The target is an RxLR effector protein from Phytophthora.

Target sequence: MHGSFDLYAVELETFLRRVNVWSGIEDPIGARSSTSDTQFAMMDNIARGAILHGVPTADAELIGHEMNAHEMWTRFGNMQTKREYANYIFARQQLYANKYTHERNMNDWLREM

Starting minibinder sequence: SPVLLALLAIVFALLLGSGGSLEEALDEYENIIDNSESYSEAVEKAEKLVENYSPEKYPEAYEALEQAKKDVEEEEAAEAAAN

Predicted structure:
């Protein structure tokens, strides 16, 4: 997911910059101050739809209720960081479990001899 | 431009909502803009696109189309008042 998220983030930013929507995600305060309320709401809805289109359905359900596209994007990014850390911890625990099992089997064999 | 934002909202609601890619939606949006000589013509093309989709399944696209029509009328009225 880390490499996939980084590519998705670059592609999303690139596309939304082409249509002048990315500023609503990157700097919603600045975008709100440079547009009307109706224009900002439409920009925000476009950005939210684009984000939700590119994420798994389960993740879309978690982030889709955030106040605006900026918060949705921030939360999704944070979720990816947590998953990377959890994947690292799980892999490390599997390594320790395999090591402990090997040492225990050696000790058990020696005791029975 | 409010017309351009509304047109983008229409195309995204239709093409992203029906399983198209972001690139496909952007290409269609830009095609409508590039092949139109006025905002009114672009909205007419967007309306013909919307007519292929169910209002029950794509209510946001129909709402954005109505906003685009309103925005064109307001821009044309402002242009006339300036002349």
């Amino acid at each position: 997911m880390h490499g996939s998220f980084d590519l998705y983030a670059v592609e999303l930013e690139t596309f939304l910059r082409r249509v002048n929507v990315w500023s609503g995600i990157e700097d919603p305060i600045g975008a709100r101050s440079s547009t009307s309320d109706t224009q900002f709401a439409m920009m925000d809805n476009i950005a939210r739809g684009a984000i939700l289109h590119g994420v798994p359905t389960a993740d879309a359900e978690l982030i889709g209720h955030e106040m605006n596209a900026h918060e949705m994007w921030t939360r999704f990014g944070n979720m990816q960081t947590k998953r990377e850390y959890a994947n690292y911890i799980f892999a490390r625990q599997q390594l320790y479990a395999n090591k402990y099992t090997h040492e225990r089997n050696m000790n058990d064999w020696l005791r029975e001899m | 431009s409010p017309v351009l934002l509304a047109l983008l909202a229409i195309v995204f609601a239709l093409l992203l909502g029906s399983g198209g890619s972001l690139e496909e939606a952007l290409d269609e949006y830009e095609n409508i803009i590039d092949n139109s000589e006025s905002y009114s013509e672009a909205v007419e093309k967007a309306e013909k696109l919307v007519e292929n989709y169910s209002p029950e399944k794509y209510p946001e696209a129909y709402e954005a189309l109505e906003q685009a029509k309103k925005d064109v009328e307001e821009e044309e009225a402002a242009e006339a008042a300036a002349n």

Nothing here was measured experimentally; all structures and effects on binding are computational predictions.

Trial 1 makes the mutation L22Y in helix 2 of the binder, where the leucine rests against target F15. In comparison to the running best, here the starting design, the binder carrying L22Y shows a large loss of predicted affinity. The variant cannot be placed reliably on the target, so its contacts are unknown. Tyrosine adds both bulk and a polar hydroxyl, which may suit this hydrophobic spot poorly. The mutation is discarded.

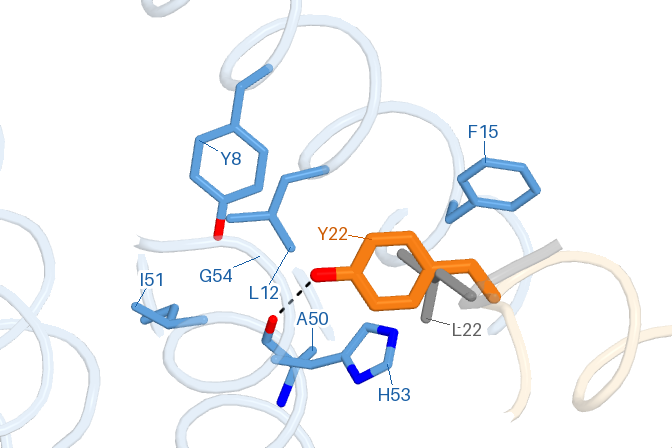
Binder mutation L22Y, with the old side chain in gray, the new one in orange and target residues, including Y8, L12, F15 and H53, in blue. Here and below, any dashes link polar atoms that lie close in one sampled model; the text follows the consensus of the predictions, so the two can differ.

Trial 2 changes helix 1 with L5S/A9I. Binder L5 touches target Q39, M42 and I46, and binder A9 also lies against M42 and I46. Binding-wise, the variant is predicted to be severely impaired, and it is dropped. No dependable binding mode emerges. Serine may give up needed hydrophobic surface, or isoleucine may crowd a space that fits alanine; the two effects cannot be separated.

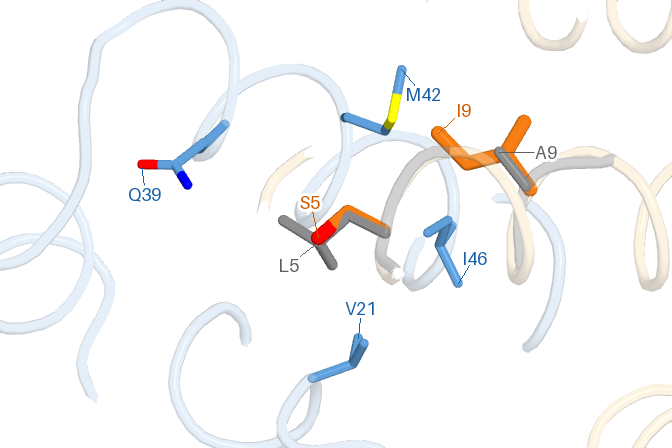
L5S/A9I, with the variant laid onto the earlier design's pose beside target V21, Q39, M42 and I46.

Trial 3, F12H/E30A, replaces a helix 1 phenylalanine that contacts target I46 and a helix 2 glutamate that forms a salt bridge with target R18. Versus the running best, the variant is expected to bind far more weakly, and it is not kept. Its position on the target is uncertain. A smaller, more polar ring and the removal of a charge pair could each contribute.

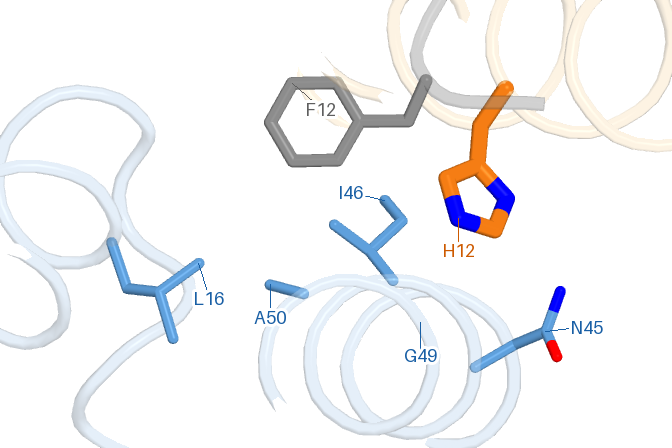
F12H, shown with target residues including N45, I46, G49 and A50.

Trial 4 introduces A6K/F12V in helix 1, where binder A6 meets target M42 and binder F12 meets target I46. The binder carrying this pair shows a large drop in computed affinity and is set aside. No trustworthy complex is obtained. Lysine puts a long, charged side chain beside a methionine, while valine has much less reach than phenylalanine, and either might disrupt the hydrophobic contact.

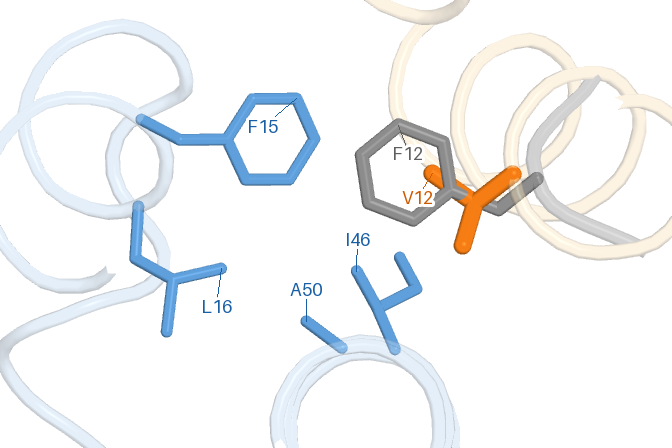
F12V, shown with target F15, L16, I46 and A50.

Trial 5 tests L16S alone, at a helix 1 leucine that leans on target H53. Predicted binding is strongly impaired, so the leucine stays. The variant has no well-defined placement. Serine is short, polar and less favorable in a helix, so the loss may reflect missing contact with the histidine ring, a less stable helix, or both.

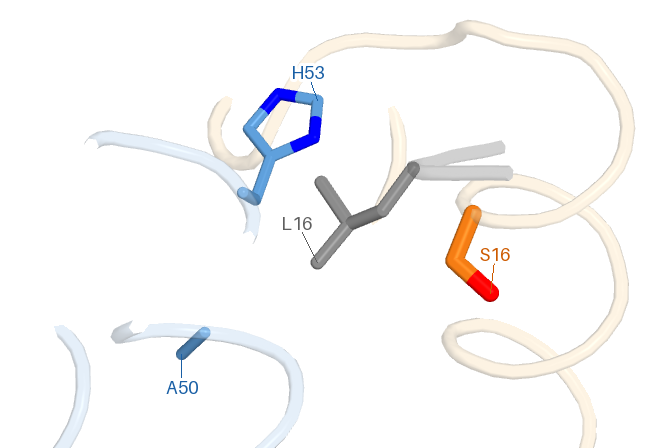
Binder mutation L16S beside target A50 and H53.

Trial 6 makes L8M, at a helix 1 position in contact with target V19 and I46. Against the running best, the variant is modelled to bind far more weakly and is rejected. There are no reliable contacts to explain so large an effect. Because methionine is also hydrophobic, the result suggests that leucine's branched shape matters as well as its nonpolar character.

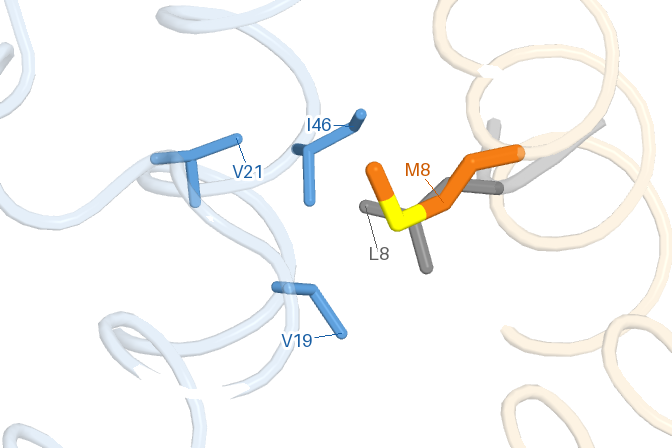
L8M beside target V19, V21 and I46.

Trial 7 alters helix 2 with L22F/L26N. Both leucines touch target F15, and binder L26 also reaches target V19. In comparison to the running best, the variant shows a loss of predicted affinity and is not carried forward. Binder F22 now contacts target Y8, E11, L12, F15, A50 and H53. Binder N26 stays against target F15 and hydrogen-bonds to its backbone, but no longer reaches V19. The polar asparagine may cost more than the ring adds, although the ring could itself be unfavorable. That F22 permits a defined complex where Y22 does not hints that the hydroxyl is a liability.

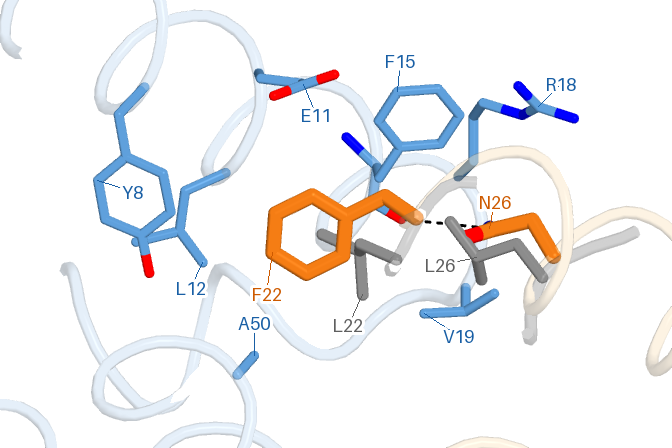
L22F/L26N, shown with target residues including Y8, E11, L12, F15 and V19.

Trial 8 combines mutations in helices 1 and 2, L8W/Y29I. Binder L8 contacts target V19 and I46, and binder Y29 shares V19. In terms of predicted binding, the variant is greatly impaired, and it is discarded. It finds no convincing position on the target. Enlarging one side chain while shrinking the other plausibly spoils the fit around target V19.

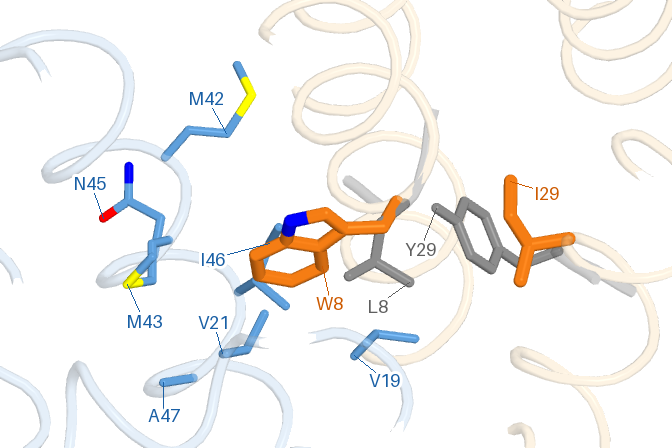
L8W/Y29I, with the variant superimposed on the earlier design's pose near target V19, V21, M42 and I46.

Trial 9, A6F/L16D, changes the helix 1 residues that touch target M42 and H53, respectively. Versus the running best, the variant is predicted to bind much more weakly and is dropped. Its contacts cannot be assigned. Aspartate, like serine earlier, removes nonpolar surface at binder position 16 and is a poor helix former, but a large ring at position 6 may also interfere.

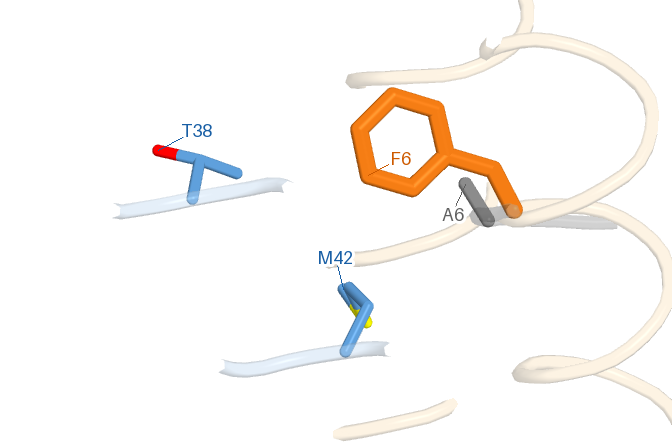
A6F beside target T38 and M42.

Trial 10 makes L5P/D27Y. Binder L5 lies against target Q39, M42 and I46, whereas D27 in helix 2 has no consistent target contact. The binder carrying both mutations shows a steep loss of computed affinity and is not retained. The bound arrangement is unresolved. Proline is a reasonable suspect, since it removes the leucine side chain and lacks the amide hydrogen used in helical hydrogen bonds, but its effect is not isolated.

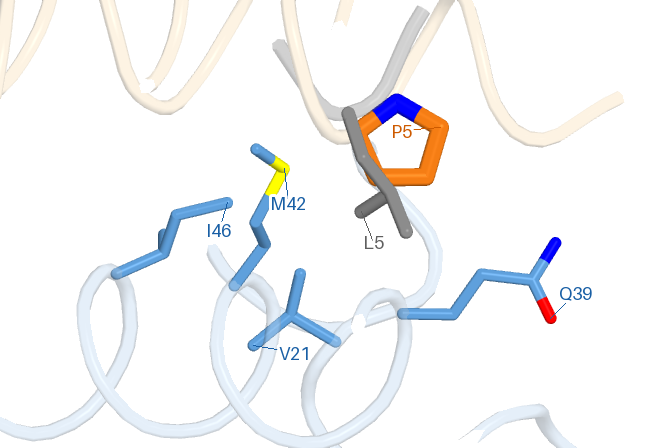
L5P, shown with target V21, Q39, M42 and I46.

Trial 11 applies L26Y/E30D to helix 2, where L26 touches target F15 and V19 and E30 pairs with target R18. Binding-wise, the variant is predicted to be impaired, and the running best stands. Binder Y26 contacts target F15, R18 and V19, while D30 makes no lasting contact. Aspartate keeps the charge but is one methylene shorter, probably too short for the salt bridge; the tyrosine next to the arginine may also play a part.

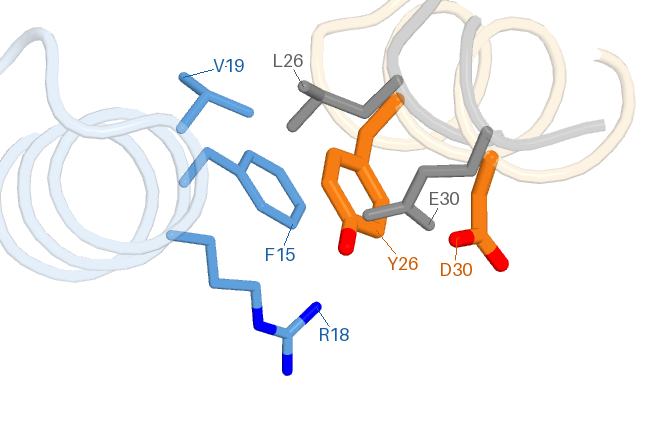
L26Y/E30D beside target F15, R18 and V19.

Trial 12, L8E/Y29F, again changes two binder residues that meet target V19, with L8 also touching target I46. Relative to the running best, the variant is expected to bind far more weakly and is rejected. No reliable complex is modelled. Burying a carboxylate against valine and isoleucine is likely to be costly, though removal of the tyrosine hydroxyl cannot be assumed harmless.

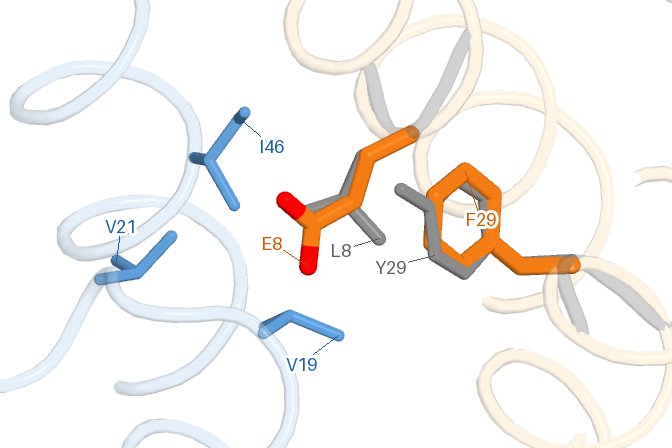
L8E/Y29F, with the variant overlaid on the earlier design's pose beside target V19, V21 and I46.

Trial 13 introduces V3I/Q67E. Binder V3 in helix 1 has no regular contact with the target, and Q67 in helix 4 touches target M42. The binder carrying V3I/Q67E shows a loss of predicted affinity, and neither mutation is kept. Its placement is uncertain. A negative charge may be less welcome than a neutral amide beside the methionine, but this remains conjecture.

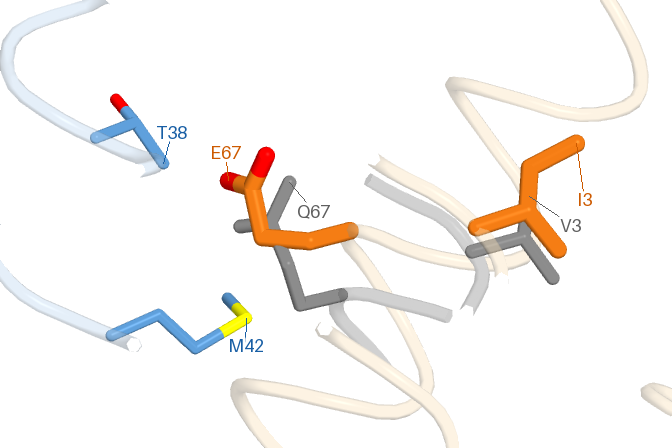
V3I/Q67E, shown with target T38 and M42.

Trial 14 makes S1L/A6W. The binder's N-terminal S1 only grazes target Q39, and A6 sits against target M42. Modelled binding is severely impaired, leaving the starting design as the running best. The variant adopts no clear binding mode. Lysine, phenylalanine and tryptophan at position 6 all accompany large losses, which suggests limited room there, although each comes with a second mutation.

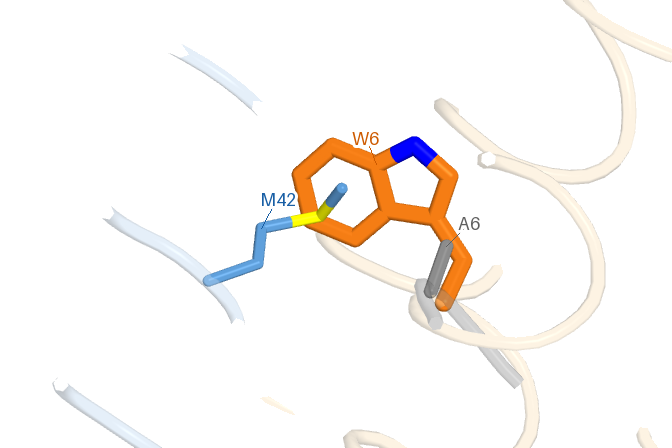
A6W beside target M42.

Trial 15 tests G20K/E60Q. Binder G20, in the loop between helices 1 and 2, makes a backbone hydrogen bond to target H53, while E60 in helix 4 has no steady partner on the target. Versus the running best, the variant is predicted to bind tighter, and it becomes the new running best. K20 keeps the backbone bond, and Q60 still makes no consistent contact. Elsewhere, binder L16 gains a backbone hydrogen bond to target H53, and binder L22 reaches target L12. The benefit therefore seems indirect, perhaps through a shifted loop or a less negative overall charge, and cannot be assigned to either mutation.

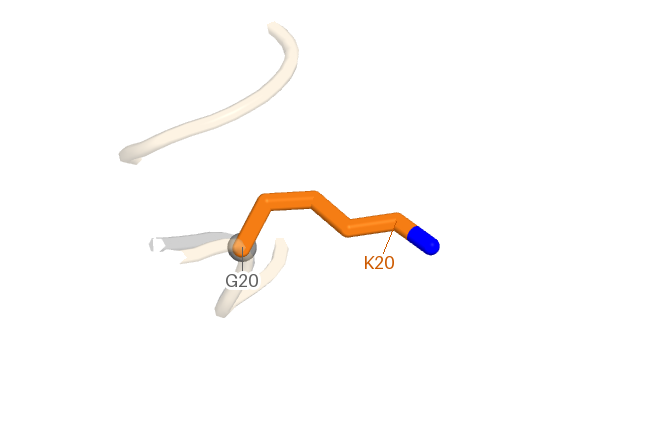
G20K, with no target residue near enough to be drawn.

Trial 16 adds L5I/L26W to this design, in which binder L5 touches target Q39 and M42 and binder L26 touches target F15 and V19. In comparison to the running best, the variant shows a large loss of predicted affinity, and the pair is discarded. It cannot be positioned with confidence. Both replacements are hydrophobic, so shape is the likelier problem: isoleucine branches close to the backbone, and tryptophan is much larger than leucine.

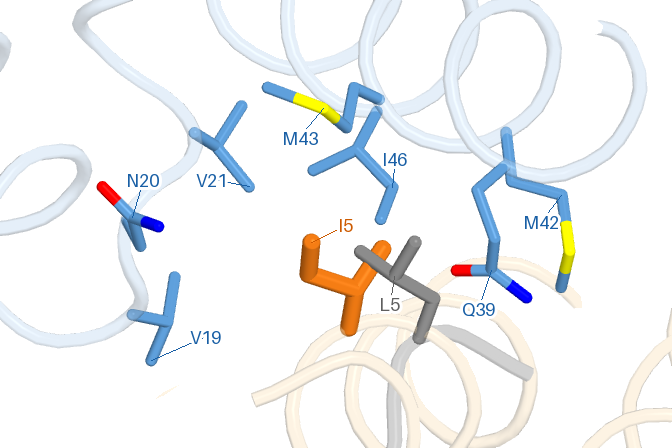
L5I, shown with target residues including Q39, M42, M43 and I46.

Trial 17, A13F/A25I, replaces alanines in helices 1 and 2, neither of which steadily contacts the target. Binding-wise, the variant is predicted to be improved, and both mutations are carried forward. Binder F13 lies against target N45 and I46, and I25 meets target F15. Binder F12 also gains contact with target F15, G49 and A50. Meanwhile, the backbone bonds from binder L16 and K20 to target H53 disappear, as does the contact of binder L22 with target L12. A broader hydrophobic interface appears to outweigh these losses, though the share of each mutation is unknown.

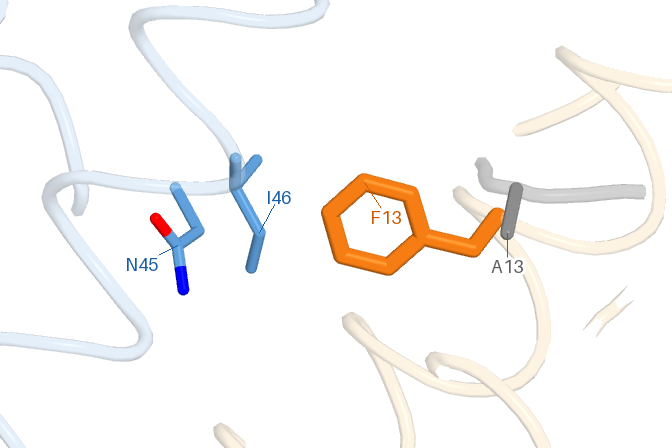
A13F beside target N45 and I46.

Trial 18 makes L26I, at a helix 2 leucine that now touches target F15 and R18. The variant and the running best are predicted to bind about equally, so the leucine is retained. I26 contacts target F15 and V19. Binder K20 recovers its backbone bond to target H53, E23 meets target F15, and D27 forms a salt bridge with target R18, but binder F12 and I25 both lose target F15. These gains and losses may roughly cancel.

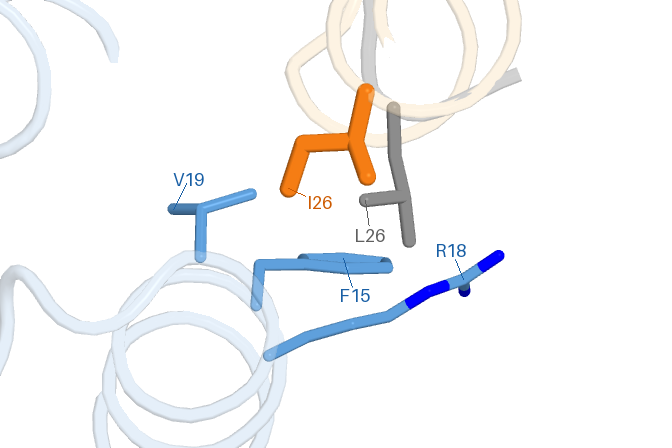
L26I beside target F15, R18 and V19.

Trial 19 introduces E23M in helix 2. This glutamate touches target F15 in the starting design but has no stable contact in the running best. The binder carrying E23M shows a gain in predicted affinity, and the mutation is kept. M23 lies against target E11 and F15 and makes a backbone hydrogen bond to E11, while neighboring binder L22 gains target Y8, E11 and L12. Methionine probably helps by offering nonpolar surface to the aromatic ring and by removing a negative charge near the target's glutamate.

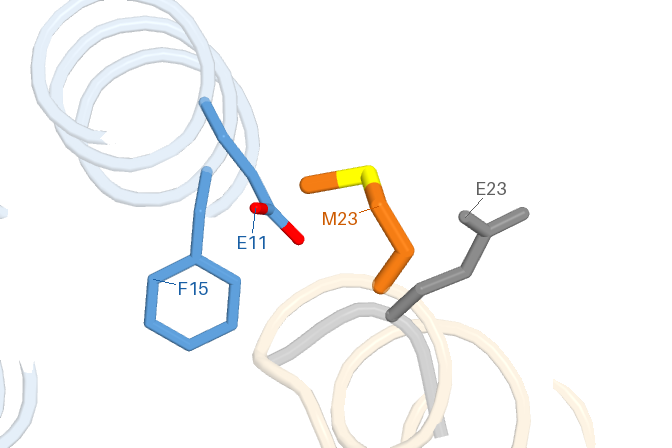
E23M beside target E11 and F15.

The best design overall carries A13F/G20K/E23M/A25I/E60Q. It is predicted to bind far better than the starting design, and its interface is modelled with confidence.

Final sequence: SPVLLALLAIVFFLLLGSGKSLMEILDEYENIIDNSESYSEAVEKAEKLVENYSPEKYPQAYEALEQAKKDVEEEEAAEAAAN

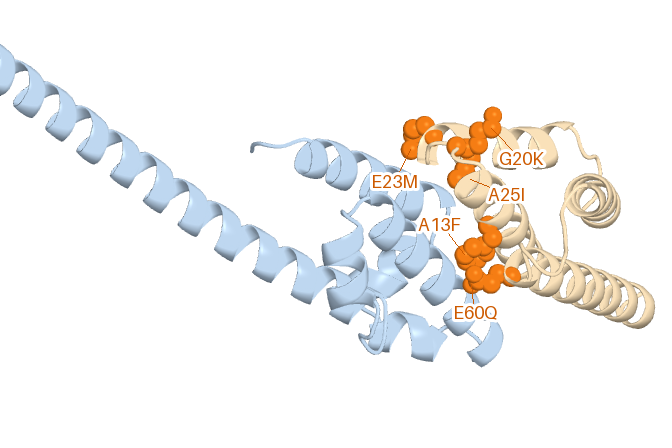
The whole final complex, with the target in pale blue, the binder in pale orange and the side chains that differ from the start as orange spheres.

For this target, the predictions favor a broad, closely fitted hydrophobic face built from two helices. On binder helix 1, leucines at 5 and 8 and alanines at 6 and 9 cover the region around target V19, M42 and I46. Phenylalanines at 12 and 13 extend that face over target F15, N45, G49 and A50, and leucine at 16 meets target H53. On helix 2, binder L22, M23, I25 and L26 gather around target F15, with isoleucine about equally acceptable at 26, and Y29 covers target V19. The favored polar residues include a glutamate at 30, long enough to reach target R18, and a neutral glutamine at 67 beside target T38 and M42. Binder K20 and Q60 are favored as a pair, apparently indirectly.

The predictions disfavor methionine at 8, serine at 16 and tyrosine at 22, each tested alone. With less certainty, because the mutations come in pairs, they also disfavor polar or charged replacements within the hydrophobic face, bulky residues at 6, 9 or 26, proline in helix 1, and shortening or removing the acidic side chain at 30. Overall, they favor preserving the existing hydrophobic contacts and adding nonpolar side chains at adjacent positions that do not yet engage the target steadily.